# Substitutions in a minibinder against a Methylopumilus transcriptional regulator

The target was a helix-turn-helix transcriptional regulator from Methylopumilus.

Target sequence: MDDKHPLLISACEYIEINLHRKIMILELKQHTKCSERTLQLIFKKHLNKSPFQYIEEQRLLKAHELIKQYKQSKKITDIAHEAGFRHLGRFSVKFKKRFGVSASDLAKKDSN

Starting binder sequence: SKKKEYRRMYIYLKIQIQLMIEKLQKFFKKKGKYVKKTIFAIAEFARILLKGLKEIYIYLLKKAQ

Co-folded model of the target and the binder:
Amino acid sequence: MDDKHPLLISACEYIEINLHRKIMILELKQHTKCSERTLQLIFKKHLNKSPFQYIEEQRLLKAHELIKQYKQSKKITDIAHEAGFRHLGRFSVKFKKRFGVSASDLAKKDSN
Amino acid sequence: SKKKEYRRMYIYLKIQIQLMIEKLQKFFKKKGKYVKKTIFAIAEFARILLKGLKEIYIYLLKKAQ
């Protein structure tokens, strides 16, 4: 029964489309027509994350992809913004924690 | 309607791949020292799979126009 969660997929679809900008819980509630508690339960049950933890993970994965694509041709600040991060300091800490390498180092490194 | 259907399927498959990858990485993180190379290899394989999935999705969106 839980392997078909149209509400989860609908929420994730909305997040994908709007990843570049701030997403408020009210928007997710309106889009999915369910309460914040229901969203929290669905995301925790299926993704082991809160909705905002899921958003952050998607932004980190997007930033990682963009750094591998652009390398040195685009500023790290612009890549972070394109991925949807609003605070560069928070981005830097979270990126290094998630991937084990700083965004700058990843951008420099990698031609192997 | 076709575009919406493709987008929802892409989201579903992306989530399933990400969950599988996280579970696999969590399992190997508990194994100690030699796990680091395995974790990075799994992440690279995941990146290639997700890139391929996205390319197929973009192709289907273009075809639907």

All structures and outcomes described here were computed, and none was measured.

## The binding face of helix 1

The first variant combined Arg7→Leu and Glu22→Tyr in the binder's first helix. Arg7 had formed a salt bridge with the target's Glu13 and rested against its Ile17, while Glu22 had paired with target Lys49. When both substitutions were built in, the binder was predicted to be a looser partner than the starting design, which remained the baseline. No reliable pose emerged. Loss of the salt bridges was a plausible cause, although the substitutions could not be judged separately.

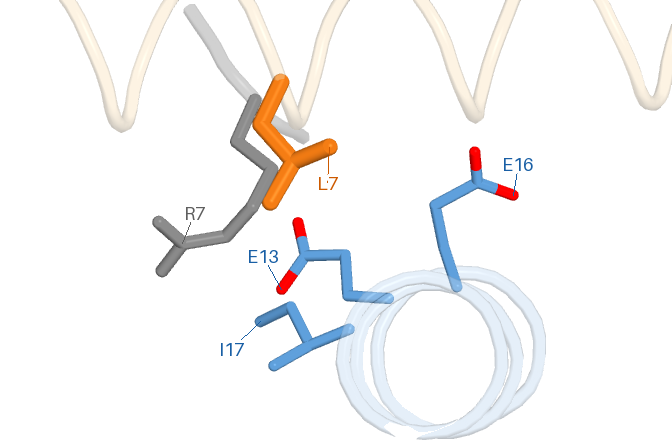
Arg7→Leu, with the old side chain in gray, the new one in orange, and target residues Glu13, Glu16 and Ile17 in blue. Here and below, any dashes link polar atoms that lie close in one sampled model; the discussion ignores those that don't recur across predictions.

Tyr12→Ala removed a ring that had lain against target Ile9. The computed consequence was preserved binding, and the baseline was kept. Alanine only grazed Ile9, while binder Lys36 gained contact with target Gly100. The ring apparently contributed little.

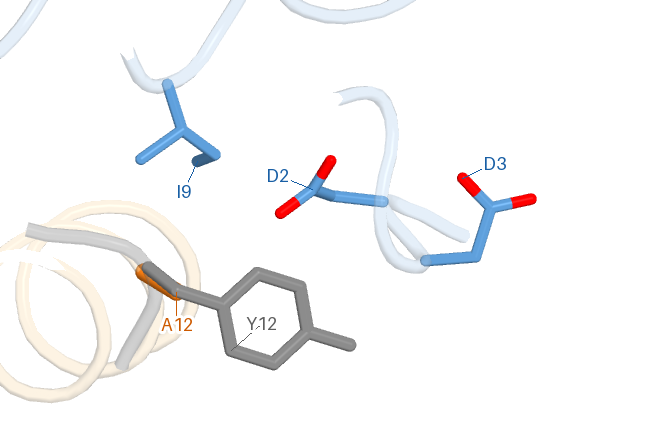
Tyr12→Ala beside target Asp2, Asp3 and Ile9.

Lys4→Leu and Arg7→Glu altered two basic residues facing target Glu13, which Lys4 had merely brushed and Arg7 had held in a salt bridge. Carrying both, the binder formed a modelled interaction far weaker than that of the baseline, and its position was uncertain. Glu7 probably replaced attraction to Glu13 with repulsion, though a contribution from Leu4 could not be excluded.

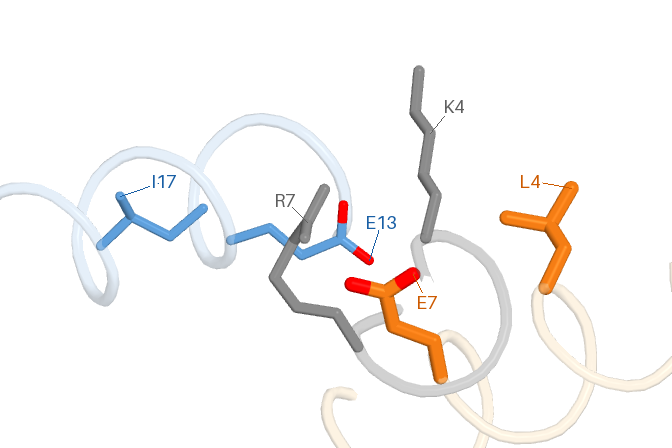
Arg7→Glu and Lys4→Leu with target Glu13 and Ile17.

Gln18→Asp changed a residue that had hydrogen-bonded to the target's Gln58 and leaned on its Leu61. The predicted effect was weaker binding, and the complex could not be modelled with confidence. Aspartate is shorter, charged and unable to donate a side-chain hydrogen bond, so it may have fallen short of Gln58 while suiting the nonpolar leucine poorly.

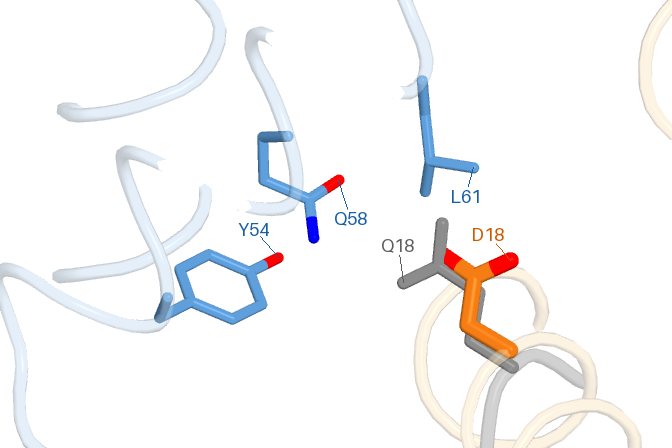
Gln18→Asp with target Tyr54, Gln58 and Leu61.

Arg8→His replaced an arginine that had touched target Ile9 and Ser10 and formed a salt bridge with Glu13. Introducing it produced no real shift in predicted binding. Histidine retained only the Ile9 contact, and binder Ile39 came against target Phe99. The salt bridge from position 8 thus appeared dispensable.

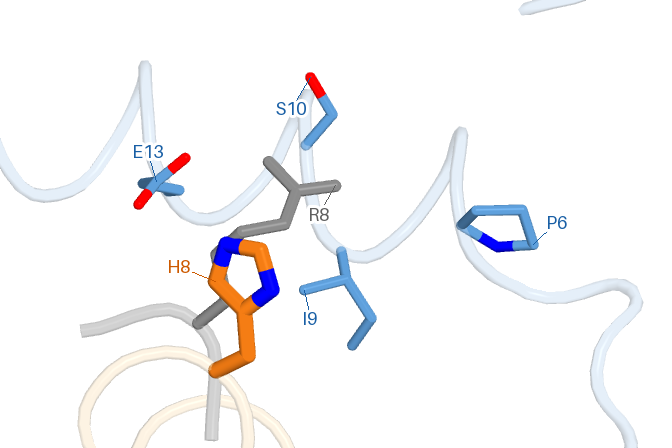
Arg8→His with target Pro6, Ile9, Ser10 and Glu13.

Arg7→Asp was paired with Tyr12→Phe, changing the arginine beside target Glu13 and Ile17 and the tyrosine on target Ile9. With this pair, computed binding came out far weaker than for the baseline, with no dependable pose. Since position 12 had tolerated alanine, repulsion between Asp7 and Glu13 seemed the likelier explanation, although neither substitution was tested alone.

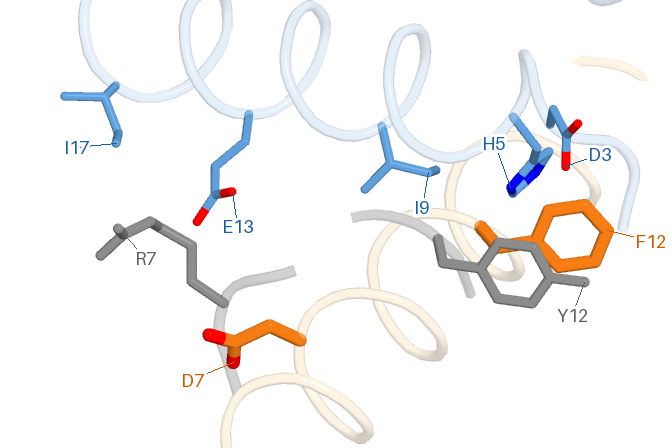
Tyr12→Phe and Arg7→Asp with target Asp3, His5, Ile9, Glu13 and Ile17.

Arg8→Lys kept the positive charge of the residue that had met target Ile9, Ser10 and Glu13. With lysine engineered in, the binder was predicted to be an essentially unchanged partner, and the starting design remained the baseline. Like histidine, lysine touched only Ile9, and binder Ile39 again reached target Phe99. This too suggested that position 8 did not need to pair with Glu13.

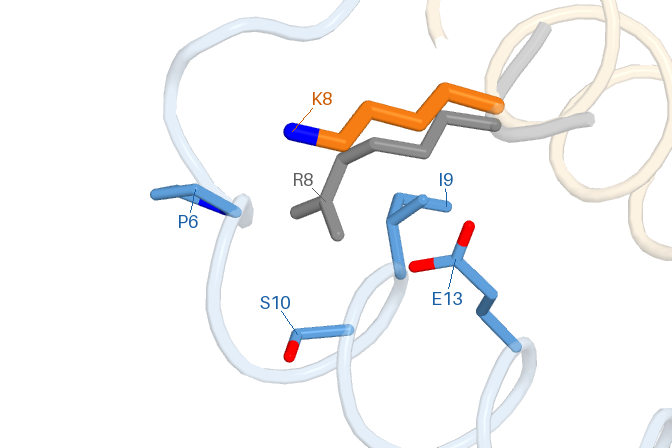
Arg8→Lys beside target Pro6, Ile9, Ser10 and Glu13.

## Positions facing the target's Glu65 and Glu13

Lys54→Ile, in the binder's second helix, removed a lysine that had formed a salt bridge with target Glu65 while lying near the like-charged target Lys62. The predicted consequence was greatly weakened binding, and no trustworthy arrangement of the complex was found. Attraction to Glu65 had presumably outweighed repulsion from Lys62, and a branched hydrocarbon offered little to either charged neighbour.

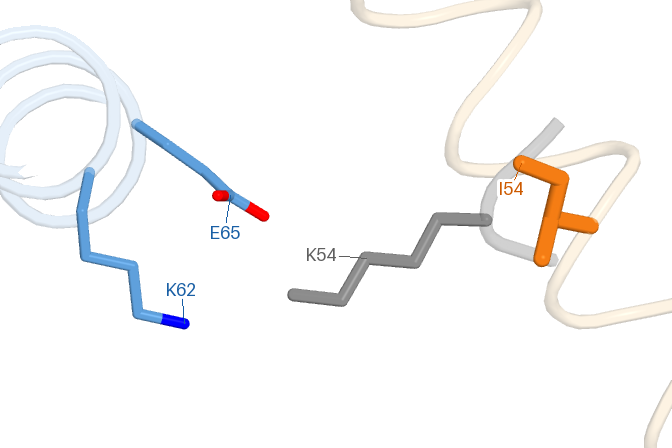
Lys54→Ile, laid onto the earlier design's pose, with target Lys62 and Glu65.

Arg7→His changed only the helix 1 arginine that had engaged target Glu13 and Ile17. Carrying it, the binder formed a weaker predicted interaction than the baseline did and could not be placed reliably. Histidine, shorter and mostly neutral, probably failed to sustain the salt bridge. This agreed with the other variants at position 7, among which those with acidic residues had fared worst.

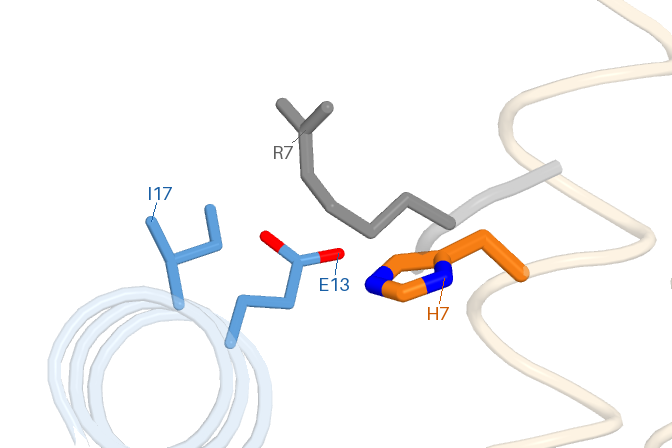
Arg7→His with target Glu13 and Ile17.

## The loop and its flanking helices

Val35→Asn in the binder's loop was combined with Ala46→Glu in helix 2. Neither original residue had made lasting contact with the target. The predicted effect was much stronger binding, and this variant became the baseline. Glu46 formed a salt bridge with the target's Arg98 and lay against its Leu61, despite the nearby negative charge of target Glu57. Binder Ile39 also settled onto target Phe99 and Gly100. Asn35 made no persistent contact, but asparagine often suits loops and might have helped indirectly, so the gain could not be assigned to Glu46 alone.

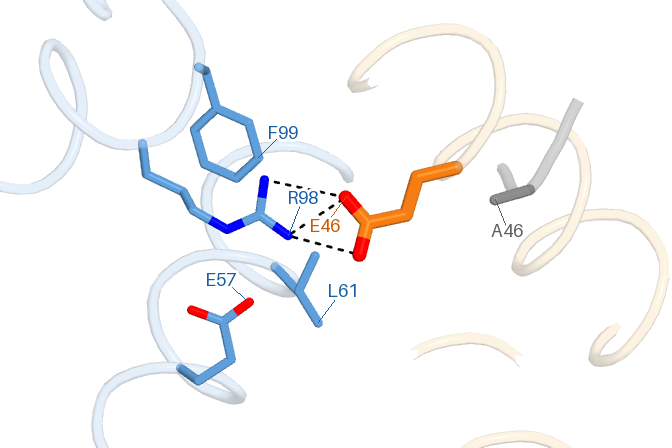
Ala46→Glu with target Glu57, Leu61, Arg98 and Phe99.

Ile11→Lys and Phe40→Trp altered both helices. Ile11 had nestled among target Ile9, Cys12, Glu13 and Glu16, and Phe40 had contacted target Val101 and Lys109. Introducing the pair brought a steep decline in predicted binding and left the pose unresolved. Burying a charge at position 11 was probably costly, but the bulkier tryptophan may also have fitted poorly.

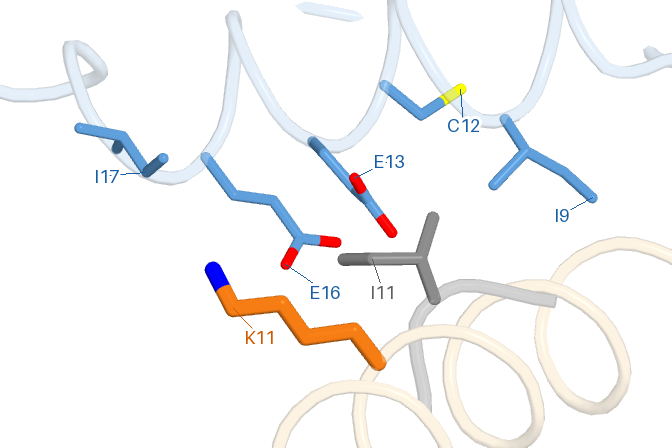
Ile11→Lys with target Ile9, Cys12, Glu13, Glu16 and Ile17.

## Helix 2 along the target's Phe99 and Lys68

Ala43→Asn enlarged a small binder residue that had sat against target Phe99. With asparagine, modelled binding came out about equal to the baseline, which was retained. Asn43 kept that contact and hydrogen-bonded to the Phe99 backbone, but binder Ile39 lost its hold on target Phe99 and Gly100. The gain and the loss may have cancelled.

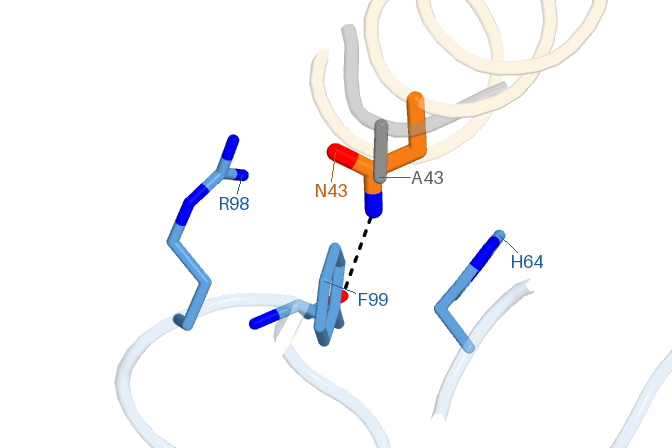
Ala43→Asn with target His64, Arg98 and Phe99.

Arg47→Tyr replaced an arginine that had lain along target His64 and Lys68, close to the lysine's positive charge. Once tyrosine was built in, the binder was predicted to be a tighter partner, and the substitution was carried into the baseline. Tyr47 contacted target Glu65 as well as His64 and Lys68, while binder Lys36 now lay near target Lys96. The neutral ring probably relieved repulsion and offered a broad surface for these side chains to rest on.

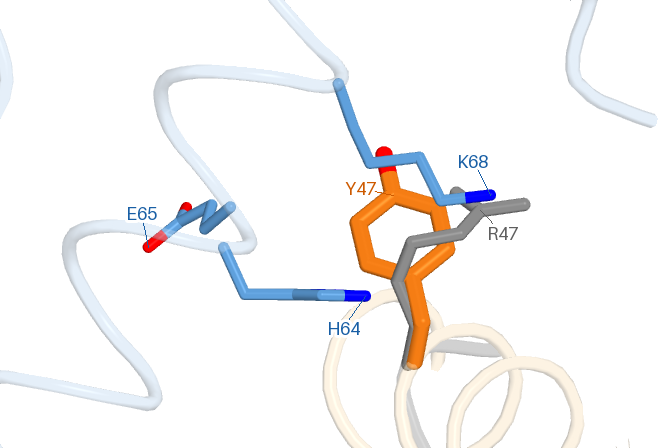
Arg47→Tyr with target His64, Glu65 and Lys68.

Lys36→Gln, at the start of helix 2, removed the positive charge near target Lys96. The computed consequence was preserved binding. Gln36 touched target Gly100 and hydrogen-bonded to its backbone. Elsewhere, binder Arg7 regained contact with target Ile17, and binder Ile11 parted from target Ile9. The new hydrogen bond may have been worth little more than the bonds to water that it replaced.

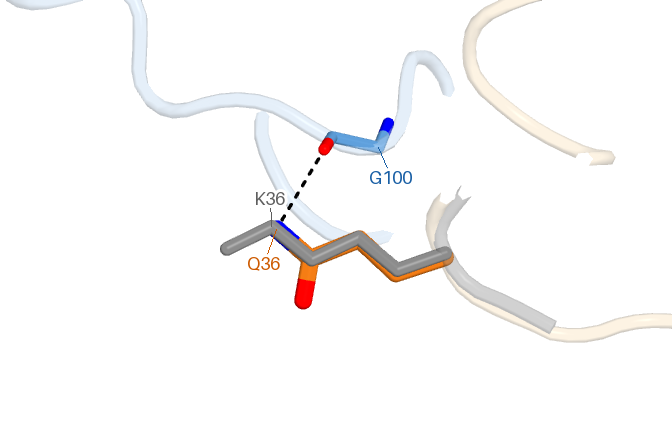
Lys36→Gln beside target Gly100.

Lys36→Thr exchanged the same lysine near target Lys96 for a shorter neutral residue. Carrying threonine, the binder formed a predicted interaction that roughly matched that of the baseline, so Lys36 stayed. Thr36 rested on target Gly100. Neither this contact nor the relief of repulsion seemed to matter much.

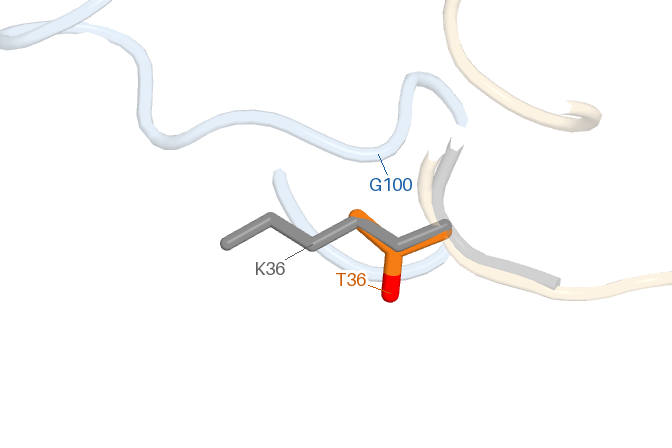
Lys36→Thr beside target Gly100.

## Both helices near the target's Ile9, Gly100 and Lys68

Tyr12→Glu and Lys36→Ile changed the ring on target Ile9 and the lysine near target Lys96. The expected effect was that binding became neither stronger nor weaker. Glu12 touched target His5 and Ile9, and Ile36 met target Gly100. As in earlier variants, both positions appeared to accept very different side chains.

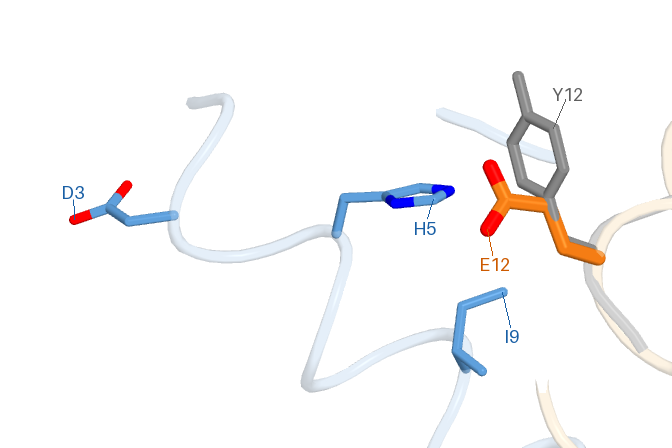
Tyr12→Glu with target Asp3, His5 and Ile9.

Ile39→Gln and Phe40→Ile altered neighbours in helix 2. Ile39 had covered target Phe99 and Gly100, and Phe40 had met target Val101 and Lys109. Introducing both gave no appreciable shift in computed binding. Gln39 kept the isoleucine's contacts and hydrogen-bonded to the backbone of target Lys97 and Arg98. Ile40 touched Gly100 and Val101 but not Lys109, and binder Lys36 no longer approached target Lys96. The polar bonds may have offset the reduced nonpolar surface.

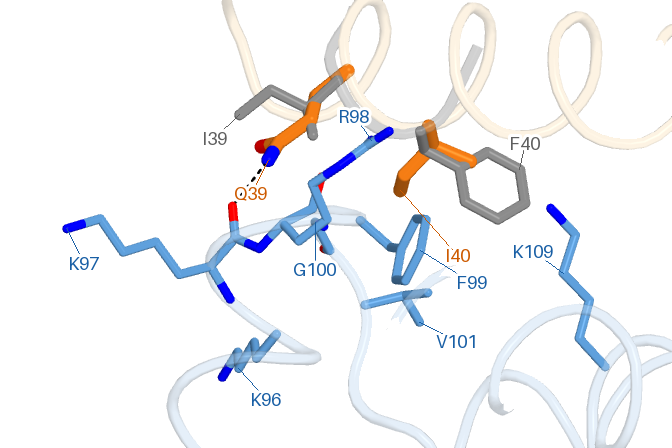
Ile39→Gln and Phe40→Ile with target Lys96 through Val101 and Lys109.

Arg8→Leu and Glu44→Met replaced charged binder residues with nonpolar ones. In this baseline, Arg8 had touched only target Ile9, and Glu44 had formed a salt bridge with target Lys68. With both substitutions, predicted binding came out about equal to the baseline, and neither was kept. Leu8 lay against target Ile9 and Glu13, Met44 lay against Lys68, and binder Lys4 formed a salt bridge with Glu13. These contacts possibly compensated for the lost charge pair.

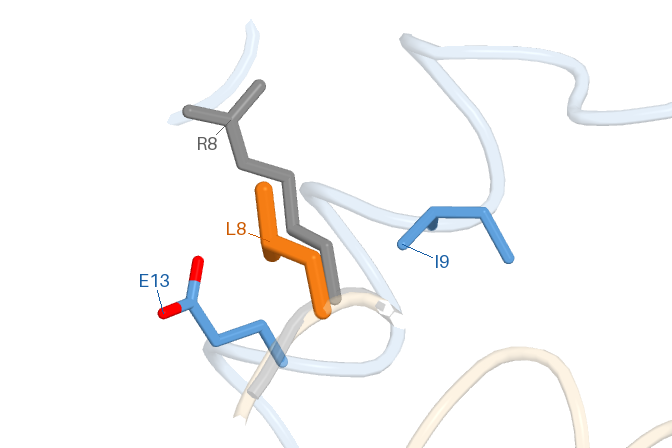
Arg8→Leu with target Ile9 and Glu13.

## The interface as a whole

The best design carried Val35→Asn, Ala46→Glu and Arg47→Tyr, and was predicted to bind far more strongly than the starting design, with a confidently modelled interface.

Final binder sequence: SKKKEYRRMYIYLKIQIQLMIEKLQKFFKKKGKYNKKTIFAIAEFEYILLKGLKEIYIYLLKKAQ

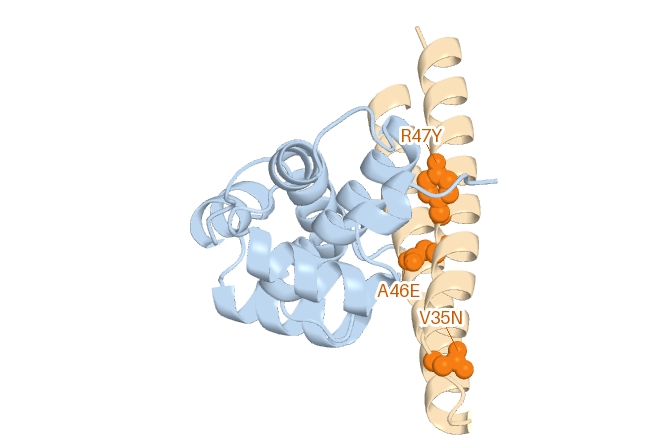
The final complex, with the target in pale blue, the binder in pale orange, and side chains that differ from the start as orange spheres.

On binder helix 1, the predictions favored arginine at position 7, opposite target Glu13, and glutamine at position 18, within reach of target Gln58. Less directly, paired substitutions supported a nonpolar residue at position 11, against target Cys12, and glutamate at position 22, facing target Lys49. On helix 2, the predictions favored lysine at position 54 for target Glu65 and a neutral aromatic ring at position 47, along target His64 and Lys68. Glutamate at position 46, facing target Arg98, was favored together with asparagine at loop position 35.

Binder positions 8, 12, 36, 39, 43 and 44 tolerated changes, and added hydrogen bonds to the target backbone around Phe99 brought no net predicted gain. The changes to avoid, according to the models, were replacing Arg7, especially with an acid, shortening Gln18 to aspartate, exchanging Lys54 for a nonpolar residue, and probably burying a charge at position 11.